# Side-chain preferences of a minibinder against cAMP receptor protein

The target was the cAMP receptor protein from Acidobacteriota.

Target sequence: MDEREVLRTVPIFSELSDEDISSLAHLALRKRYPKDTVVFFENEEGDFFFTILEGRIKVTILGDDGREVILSVLGPGDFFGEMALLDNEPRSATAIAVEESELLSLHRNDFQTVLNDNRSITSALIRVLSARLRRANHQISTLALLDVYGRVARVIVDMAREEGKRLRDGRIAFRRATHQEIANRIGTTRETVTRMLKDLERQGLIHVEGKEIVVQPDFEKVFD

Starting minibinder sequence: SERERREGREFIAEHNATADRFAATLENGGSTGADHIQVLKDLSTQGRKFIEFFKAVEEERAQ

The two are predicted to dock like this:
């Protein structure tokens, strides 16, 4: 494949004229990155925009405990590294090749020229970035913000399954663990567990009777 | 707490609305290249806010 054919495989460049593609081919640089190579680190100054021709790139940040948090994994046709160039702040994340990869890069000055000269590229970037943001927000709203509530519900489901006795009316009863025991299992505070269990009971999803909790047999489906 | 969960839901709703507004800019045939570049800068800013928020959420999950 010649350079122009390669560039057209990248969606944000696919609608460029032959003249614009030829100009871009003179500006863009291709480089192979071995598996586990860091393309750039979080907090570095960033002067390059990247697109992926082959392979896979993970985008990560470090948590306060030193653990890697993966924000996304990108593949052929995807781009990354744009944030530092768009807002003039350091790199917002670390980019690492998780397998042997080939990237196409543009220096900041060339990237700016391409954006200024090509409405189709800016439109494509806006579309992709808006979709990425919406997906990320959806993931947080459905999983992470309610994660503690979901963990409490999961413990209740697990206990019903493992220790529950089916009553004659079809409900399931099991011995109530202390709020502290539940908190320890899921990594939260006793006060949080107390609040969540009260909320579940207020909603009619559980019933606390002495040292037992009683749930409907389809309790799990209510949370899914 | 309920305040924290409500604030998180409001943050997400605001970002979704922002993403929808940016997508709508693409459908406006009268928009300029300068308008598009400003939208990209605003998207980058929102992306950084998301990363900060997501990091805080992951730290809470890990305790």
């Amino acid at each position: 494949m010649d350079e122009r054919e390669v560039l057209r495989t990248v969606p944000i460049f696919s609608e460029l004229s032959d003249e614009d593609i030829s100009s871009l081919a003179h500006l863009a640089l291709r480089k192979r990155y071995p598996k586990d190579t860091v393309v750039f680190f979080e907090n570095e100054e960033g002067d390059f925009f990247f697109t992926i021709l082959e392979g896979r790139i993970k985008v990560t940040i470090l948590g306060d405990d030193g653990r890697e948090v993966i924000l996304s994994v990108l593949g052929p046709g995807d781009f990354f590294g744009e944030m530092a160039l768009l807002d003039n702040e350091p790199r917002s994340a670390t980019a690492i090749a998780v397998e042997e990869s080939e990237l196409l890069s543009l220096h900041r000055n060339d990237f700016q020229t391409v954006l200024n000269d090509n409405r189709s590229i800016t439109s494509a970037l806006i579309r992709v970035l808006s979709a990425r943001l919406r997906r990320a927000n959806h993931q947080i709203s459905t999983l992470a913000l309610l994660d503690v509530y979901g963990r409490v519900a999961r413990v209740i489901v697990d206990m019903a399954r493992e220790e529950g006795k089916r009553l004659r009316d079809g409900r399931i009863a099991f011995r109530r663990a202390t709020h502290q025991e539940i908190a320890n299992r899921i990594g939260t505070t006793r006060e949080t567990v107390t609040r969540m269990l009260k909320d579940l009971e207020r909603q009619g999803l559980i019933h606390v009777e002495g040292k037992e909790i009683v749930v409907q047999p389809d309790f799990e489906k209510v949370f899914d | 707490s309920e305040r924290e969960r409500r604030e998180g839901r409001e943050f997400i709703a605001e970002h979704n609305a922002t993403a929808d507004r940016f997508a709508a800019t693409l459908e406006n045939g009268g928009s300029t290249g300068a308008d598009h570049i400003q939208v990209l800068k605003d998207l980058s800013t929102q992306g950084r806010k998301f990363i900060e928020f997501f990091k805080a959420v992951e730290e809470e999950r890990a305790q």

All structures and outcomes described here were predicted by computation, and none was tested in the laboratory.

## The middle and end of the binder's second helix

Under the K41V/R61W variant, interaction with the target was predicted to be disfavoured relative to the starting design. Binder position 41 only grazed target Leu86 as either lysine or valine. Binder Arg61 had formed a salt bridge with target Asp147, albeit near the like-charged Arg151, whereas tryptophan lay against target Leu143, Ala144 and Asp147. The lost charge pair may have outweighed the added nonpolar contact, although neither swap was tested alone.

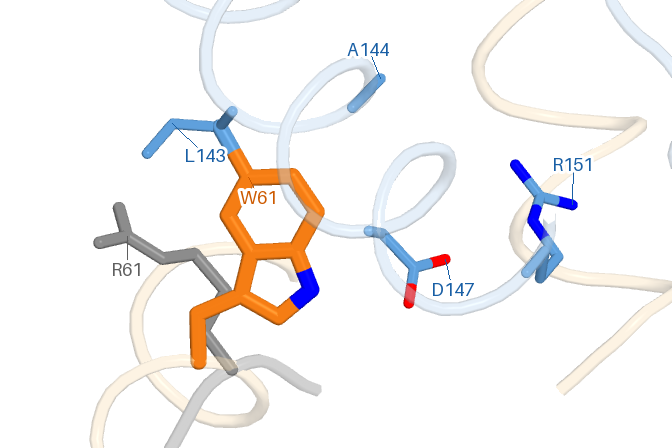
R61W beside target Leu143, Ala144, Asp147 and Arg151, with the old side chain gray, the new one orange and target residues blue. Throughout, dashed lines are the polar contacts of just the one model drawn; the description keeps to bonds found in a majority of the models.

The K55M/Q63M variant seemed, in the model, to bind about as strongly as the starting design, which remained the current lead. Binder Met55 kept the lysine's contact with target Ile61 and added Val69, while position 63 had no stable partner before or after. Losses elsewhere, including the salt bridge from binder Asp20 to target Arg134, may have offset any benefit.

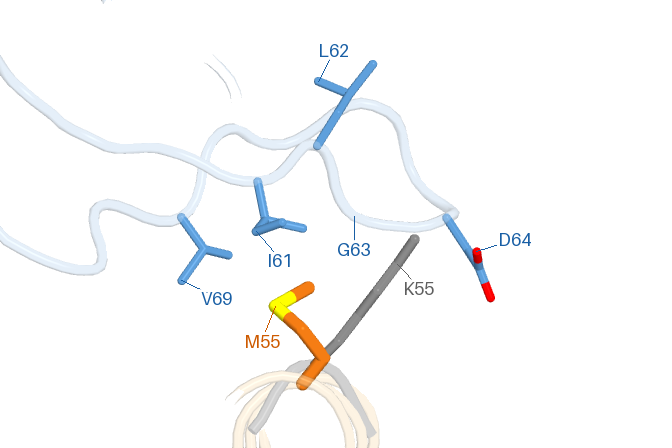
K55M with target Ile61, Leu62, Gly63, Asp64 and Val69.

In summary, Q46R was a neutral change in predicted binding and was not retained. Arginine rested against target Leu133, which the glutamine had scarcely reached, but binder Ile12 lost contact with target Ile140 and Ser141.

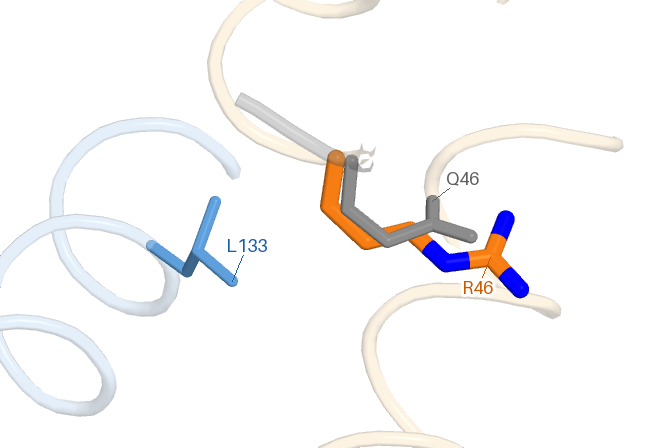
Q46R beside target Leu133.

N16R/S44Y merited attention because it severely impaired predicted binding. Binder Asn16 had only brushed target Arg134 and Asn137, whereas Ser44 had nestled against target Met83, Leu86 and Asp87, hydrogen bonding to Asp87 and the Met83 backbone. The variant could not be placed reliably on the target. Tyrosine plausibly overfilled this site, but a contribution from the arginine could not be excluded.

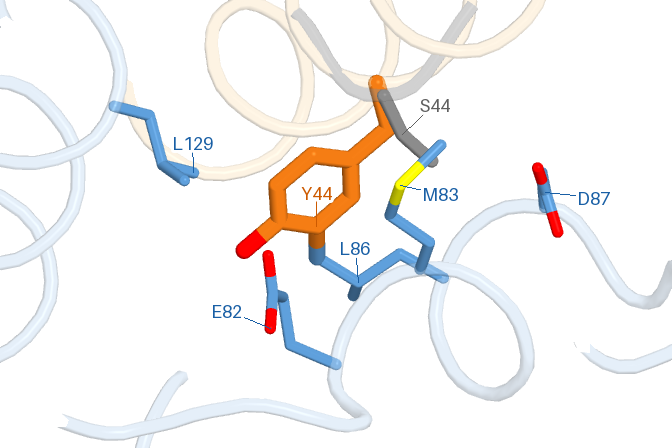
S44Y among target Glu82, Met83, Leu86, Asp87 and Leu129.

Introduced into the current lead, S44A produced no net change in computed binding and was set aside. Alanine still touched target Met83 and Leu86 but made neither hydrogen bond, suggesting that small size mattered more here than the hydroxyl group.

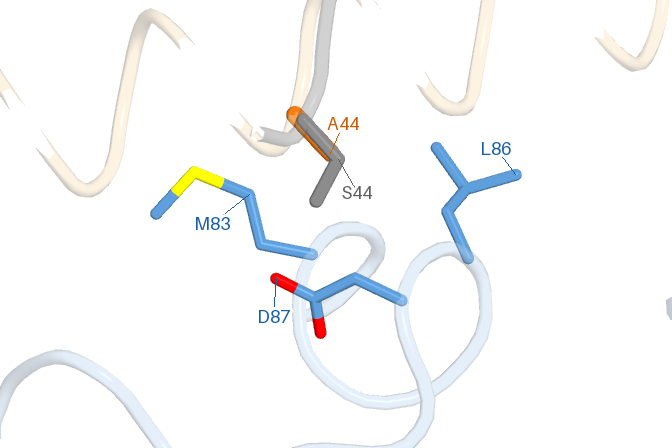
S44A with target Met83, Leu86 and Asp87.

## The target's helical surface from Leu115 to Asn137

With H15N/L43A, predicted affinity improved greatly, and this variant became the current lead. Binder His15 had leaned on target Leu133 and Asn137, and the smaller asparagine formed a hydrogen bond with Asn137, an interaction well suited to two amides. At binder position 43, alanine contacted target Leu129 where leucine had met Ile126. Binder Phe22 and Phe50 also gained contacts with target Leu133 and Gln139, respectively. The smaller side chains may have let the helices seat better, but this step could not apportion the gain.

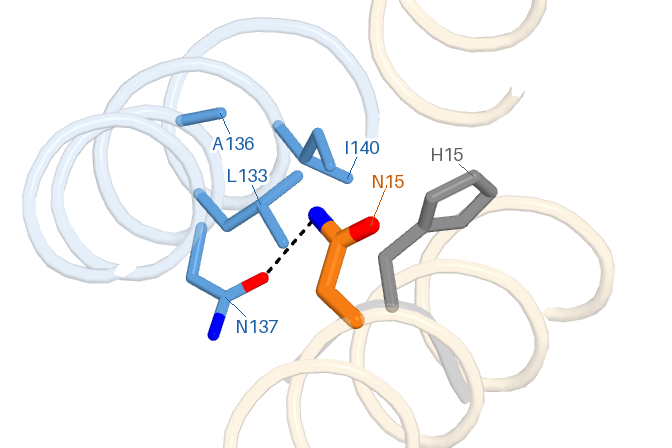
H15N with target Leu133, Ala136, Asn137 and Ile140.

Under N16I/Q63W, the modelled interaction was disfavoured relative to the new lead. Binder Asn16 had by then acquired a hydrogen bond to target Asn137, which the nonpolar isoleucine could not make. Since position 63 still found no lasting partner, loss of that bond was the likelier cause.

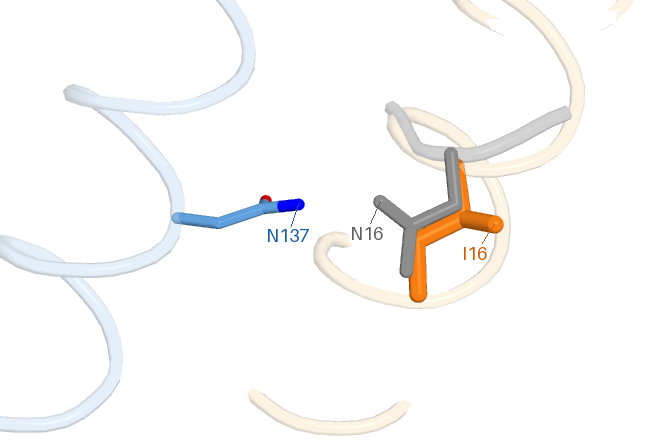
N16I beside target Asn137.

The G33Q variant appeared in the predictions to bind more strongly than the current lead and replaced it. Glycine had made only glancing contact with target Arg119. Glutamine lay along target Asn116 and Arg119 and hydrogen bonded to Thr122 and the backbone of Leu115 and Asn118. Its amide, both a donor and an acceptor, probably anchored the start of the second helix. Nearby, binder Ser31 gained a further hydrogen bond to target Arg119.

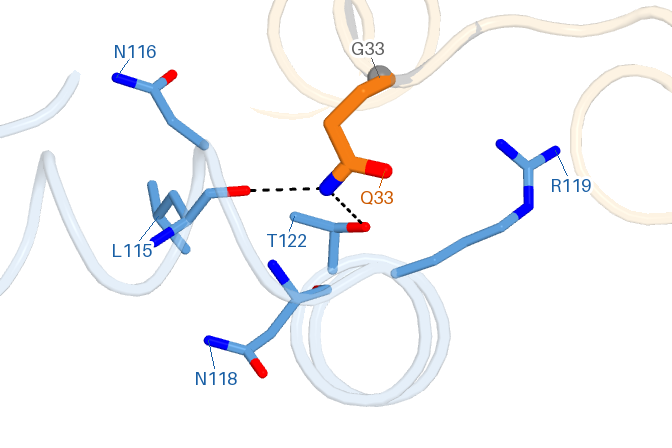
G33Q among target Leu115, Asn116, Asn118, Arg119 and Thr122.

Overall, N15Y/S31Q was a large predicted setback. Binder Tyr15 pressed against target Leu133 and Asn137 without the asparagine's hydrogen bond, and Gln31 kept only the backbone bond to target Arg119. Binder Ile12, Thr18 and Ala19 each lost contact with a partner, consistent with a bulky ring displacing the first helix, though either swap could have contributed.

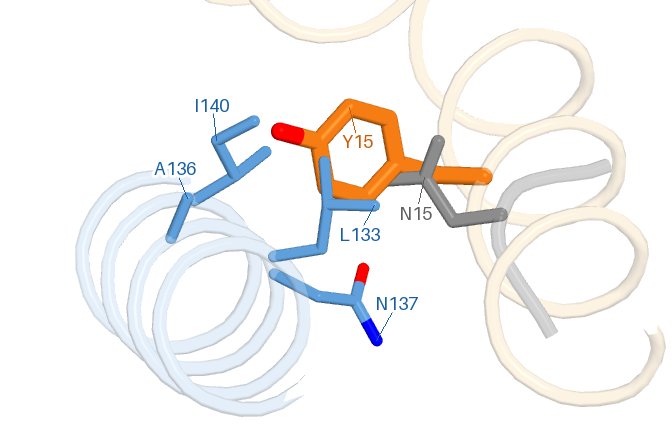
N15Y with target Leu133, Ala136, Asn137 and Ile140.

## The contact face of the second helix

A43L deserved a look because it weakened predicted binding. The restored leucine touched both target Ile126 and Leu129, where alanine had touched only the latter. However, binder Asp20 lost its salt bridge to target Arg134, and binder Arg48 lost its hydrogen bond to the backbone of target Glu89. This single reversal showed that alanine contributed to the lead, perhaps because a larger residue wedged the surfaces apart.

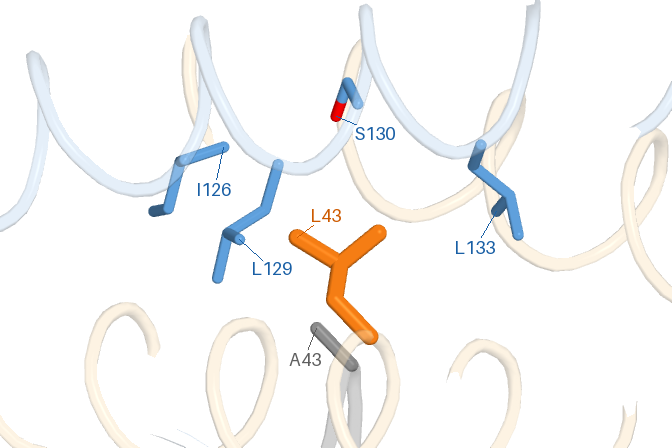
A43L among target Ile126, Leu129, Ser130 and Leu133.

Placed in the current lead, V39F/S44W produced a large loss in computed binding. Binder Val39 had sat against target Ile126, and Ser44 against target Met83, Leu86 and Asp87. No dependable bound arrangement emerged with the two aromatic residues. Crowding was a reasonable inference, echoing the step containing S44Y, although again the effect of position 44 was not isolated.

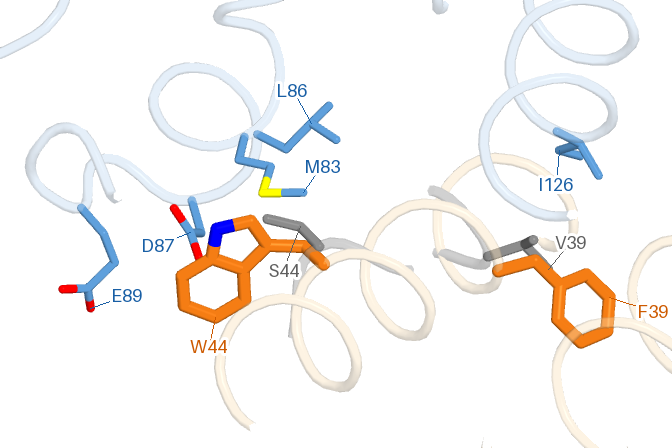
V39F/S44W with target Met83, Leu86, Asp87, Glu89 and Ile126.

With E58V, predicted affinity stayed at about the level of the current lead, which kept its glutamate. Both side chains contacted target Val69, so the negative charge appeared dispensable in this background.

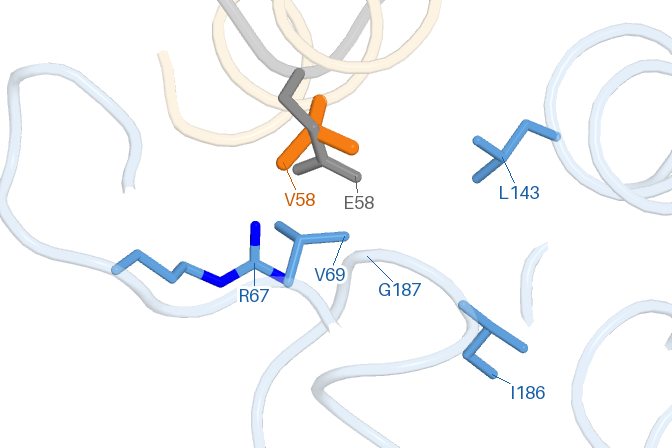
E58V with target Arg67, Val69, Leu143, Ile186 and Gly187.

## Nonpolar contacts along both binder helices

Under I12V/A43L, interaction with the target was expected to be disfavoured. Binder Val12 preserved the isoleucine's contacts with target Asn137 and Ile140, while Leu43 again added target Ile126 and the salt bridge from binder Asp20 again disappeared. Because A43L had been detrimental alone, this step said little about valine.

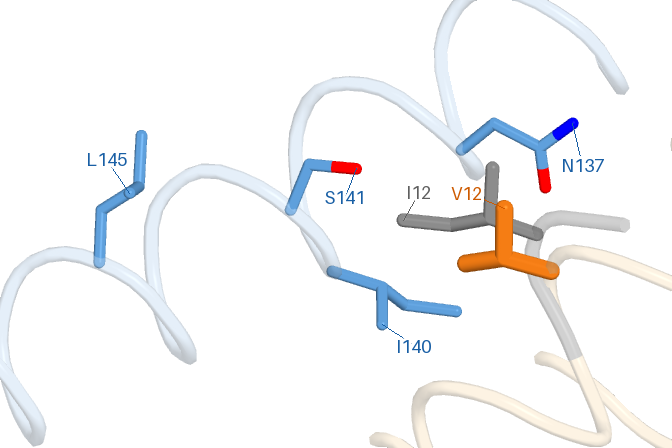
I12V with target Asn137, Ile140, Ser141 and Leu145.

The A19L variant seemed, by computation, to bind more strongly than the current lead and was carried forward. Alanine had reached only target Arg134, whereas leucine spanned Ser130, Leu133 and Arg134. Covering more of this helix with a nonpolar side chain apparently outweighed the loss of the salt bridge between binder Asp20 and target Arg134.

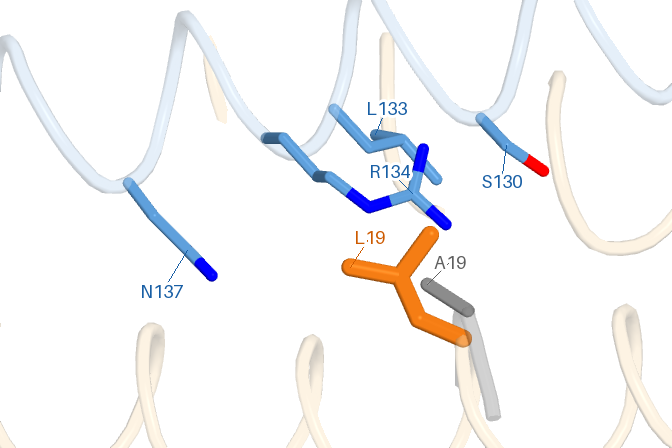
A19L with target Ser130, Leu133, Arg134 and Asn137.

Taken together, L19G/I37V amounted to a predicted setback. Binder Gly19 held none of the leucine's contacts, and Val37 kept target Leu115 but lost Asn116. The result fitted a need for nonpolar bulk at position 19, and glycine also tends to destabilise helices, but the two swaps were not separated.

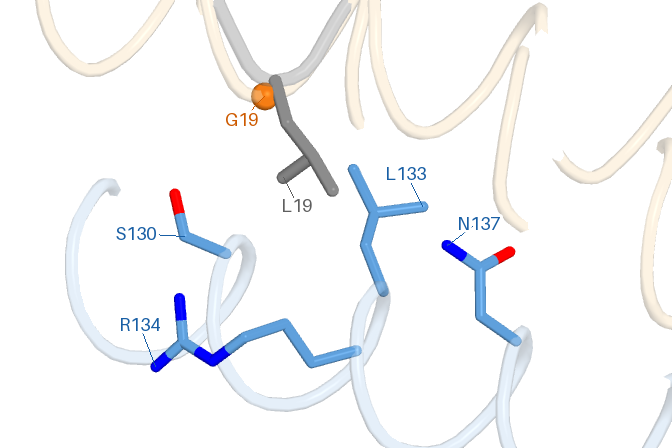
L19G with target Ser130, Leu133, Arg134 and Asn137.

F11L/F54V was of interest because it improved predicted binding, becoming the current lead. Binder Leu11 touched target Ile140, as the phenylalanine had. Binder Val54 kept target Leu71 but exchanged Val69 and Leu143 for Ile61, while binder Phe53 took up the contact with target Leu143. The smaller residues may have fitted more comfortably, although the contacts did not clearly explain the gain or assign it to either swap.

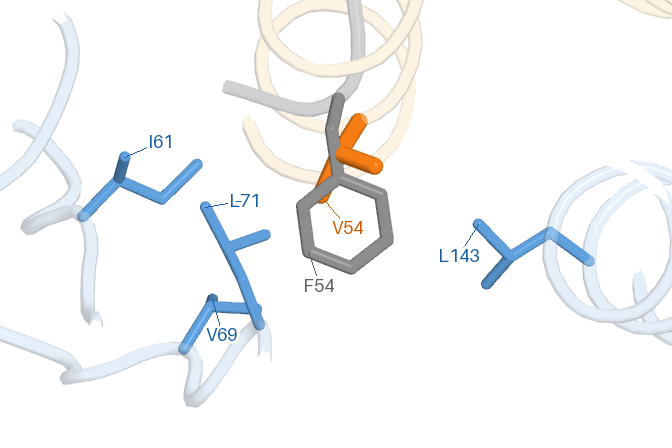
F54V with target Ile61, Val69, Leu71 and Leu143.

## The interface as a whole

This last lead was the best design overall. It carried F11L/H15N/A19L/G33Q/L43A/F54V and was predicted to bind far better than the starting design.

Final minibinder sequence: SERERREGRELIAENNATLDRFAATLENGGSTQADHIQVLKDASTQGRKFIEFVKAVEEERAQ

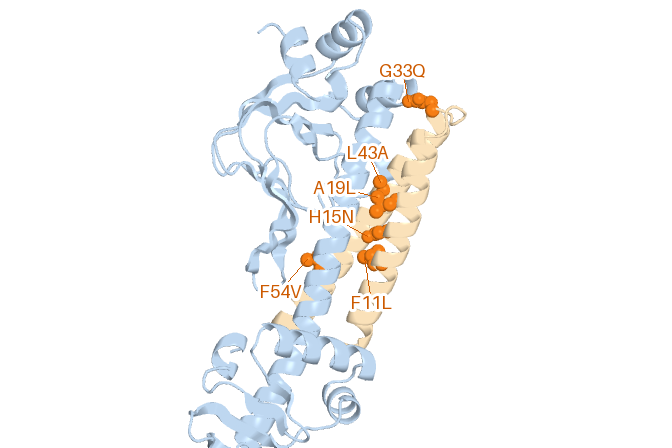
The final complex, with the target pale blue, the binder pale orange and side chains that differ from the start as orange spheres.

The predictions favoured a binder that covered the target's helical surface with closely fitting nonpolar residues: Leu19 against target Leu133, Phe22, Leu26, Val39 and Leu40 around target Ile126, and Leu11, Ile12, Phe50 and Phe53 around target Ile140. Binder Ile51 and Val54 covered the target's strand residues Ile61 and Leu71.

At polar sites they favoured amides, with binder Gln33 bonding to target Thr122 and the nearby backbone, and binder Asn15 and Asn16 to target Asn137. Binder His36 and Arg48 supplied further polar links to target Thr122 and Asp87, respectively, but were never varied. Small residues suited binder positions 43 (alanine) and 44 (serine or alanine).

Support was firmest for binder Leu19, Gln33 and Ala43, each isolated by a single swap. The predictions argued against leucine at binder position 43 and, on the evidence of paired swaps, against aromatic residues at 15, 39, 44 and 61, isoleucine at 16 and glycine at 19.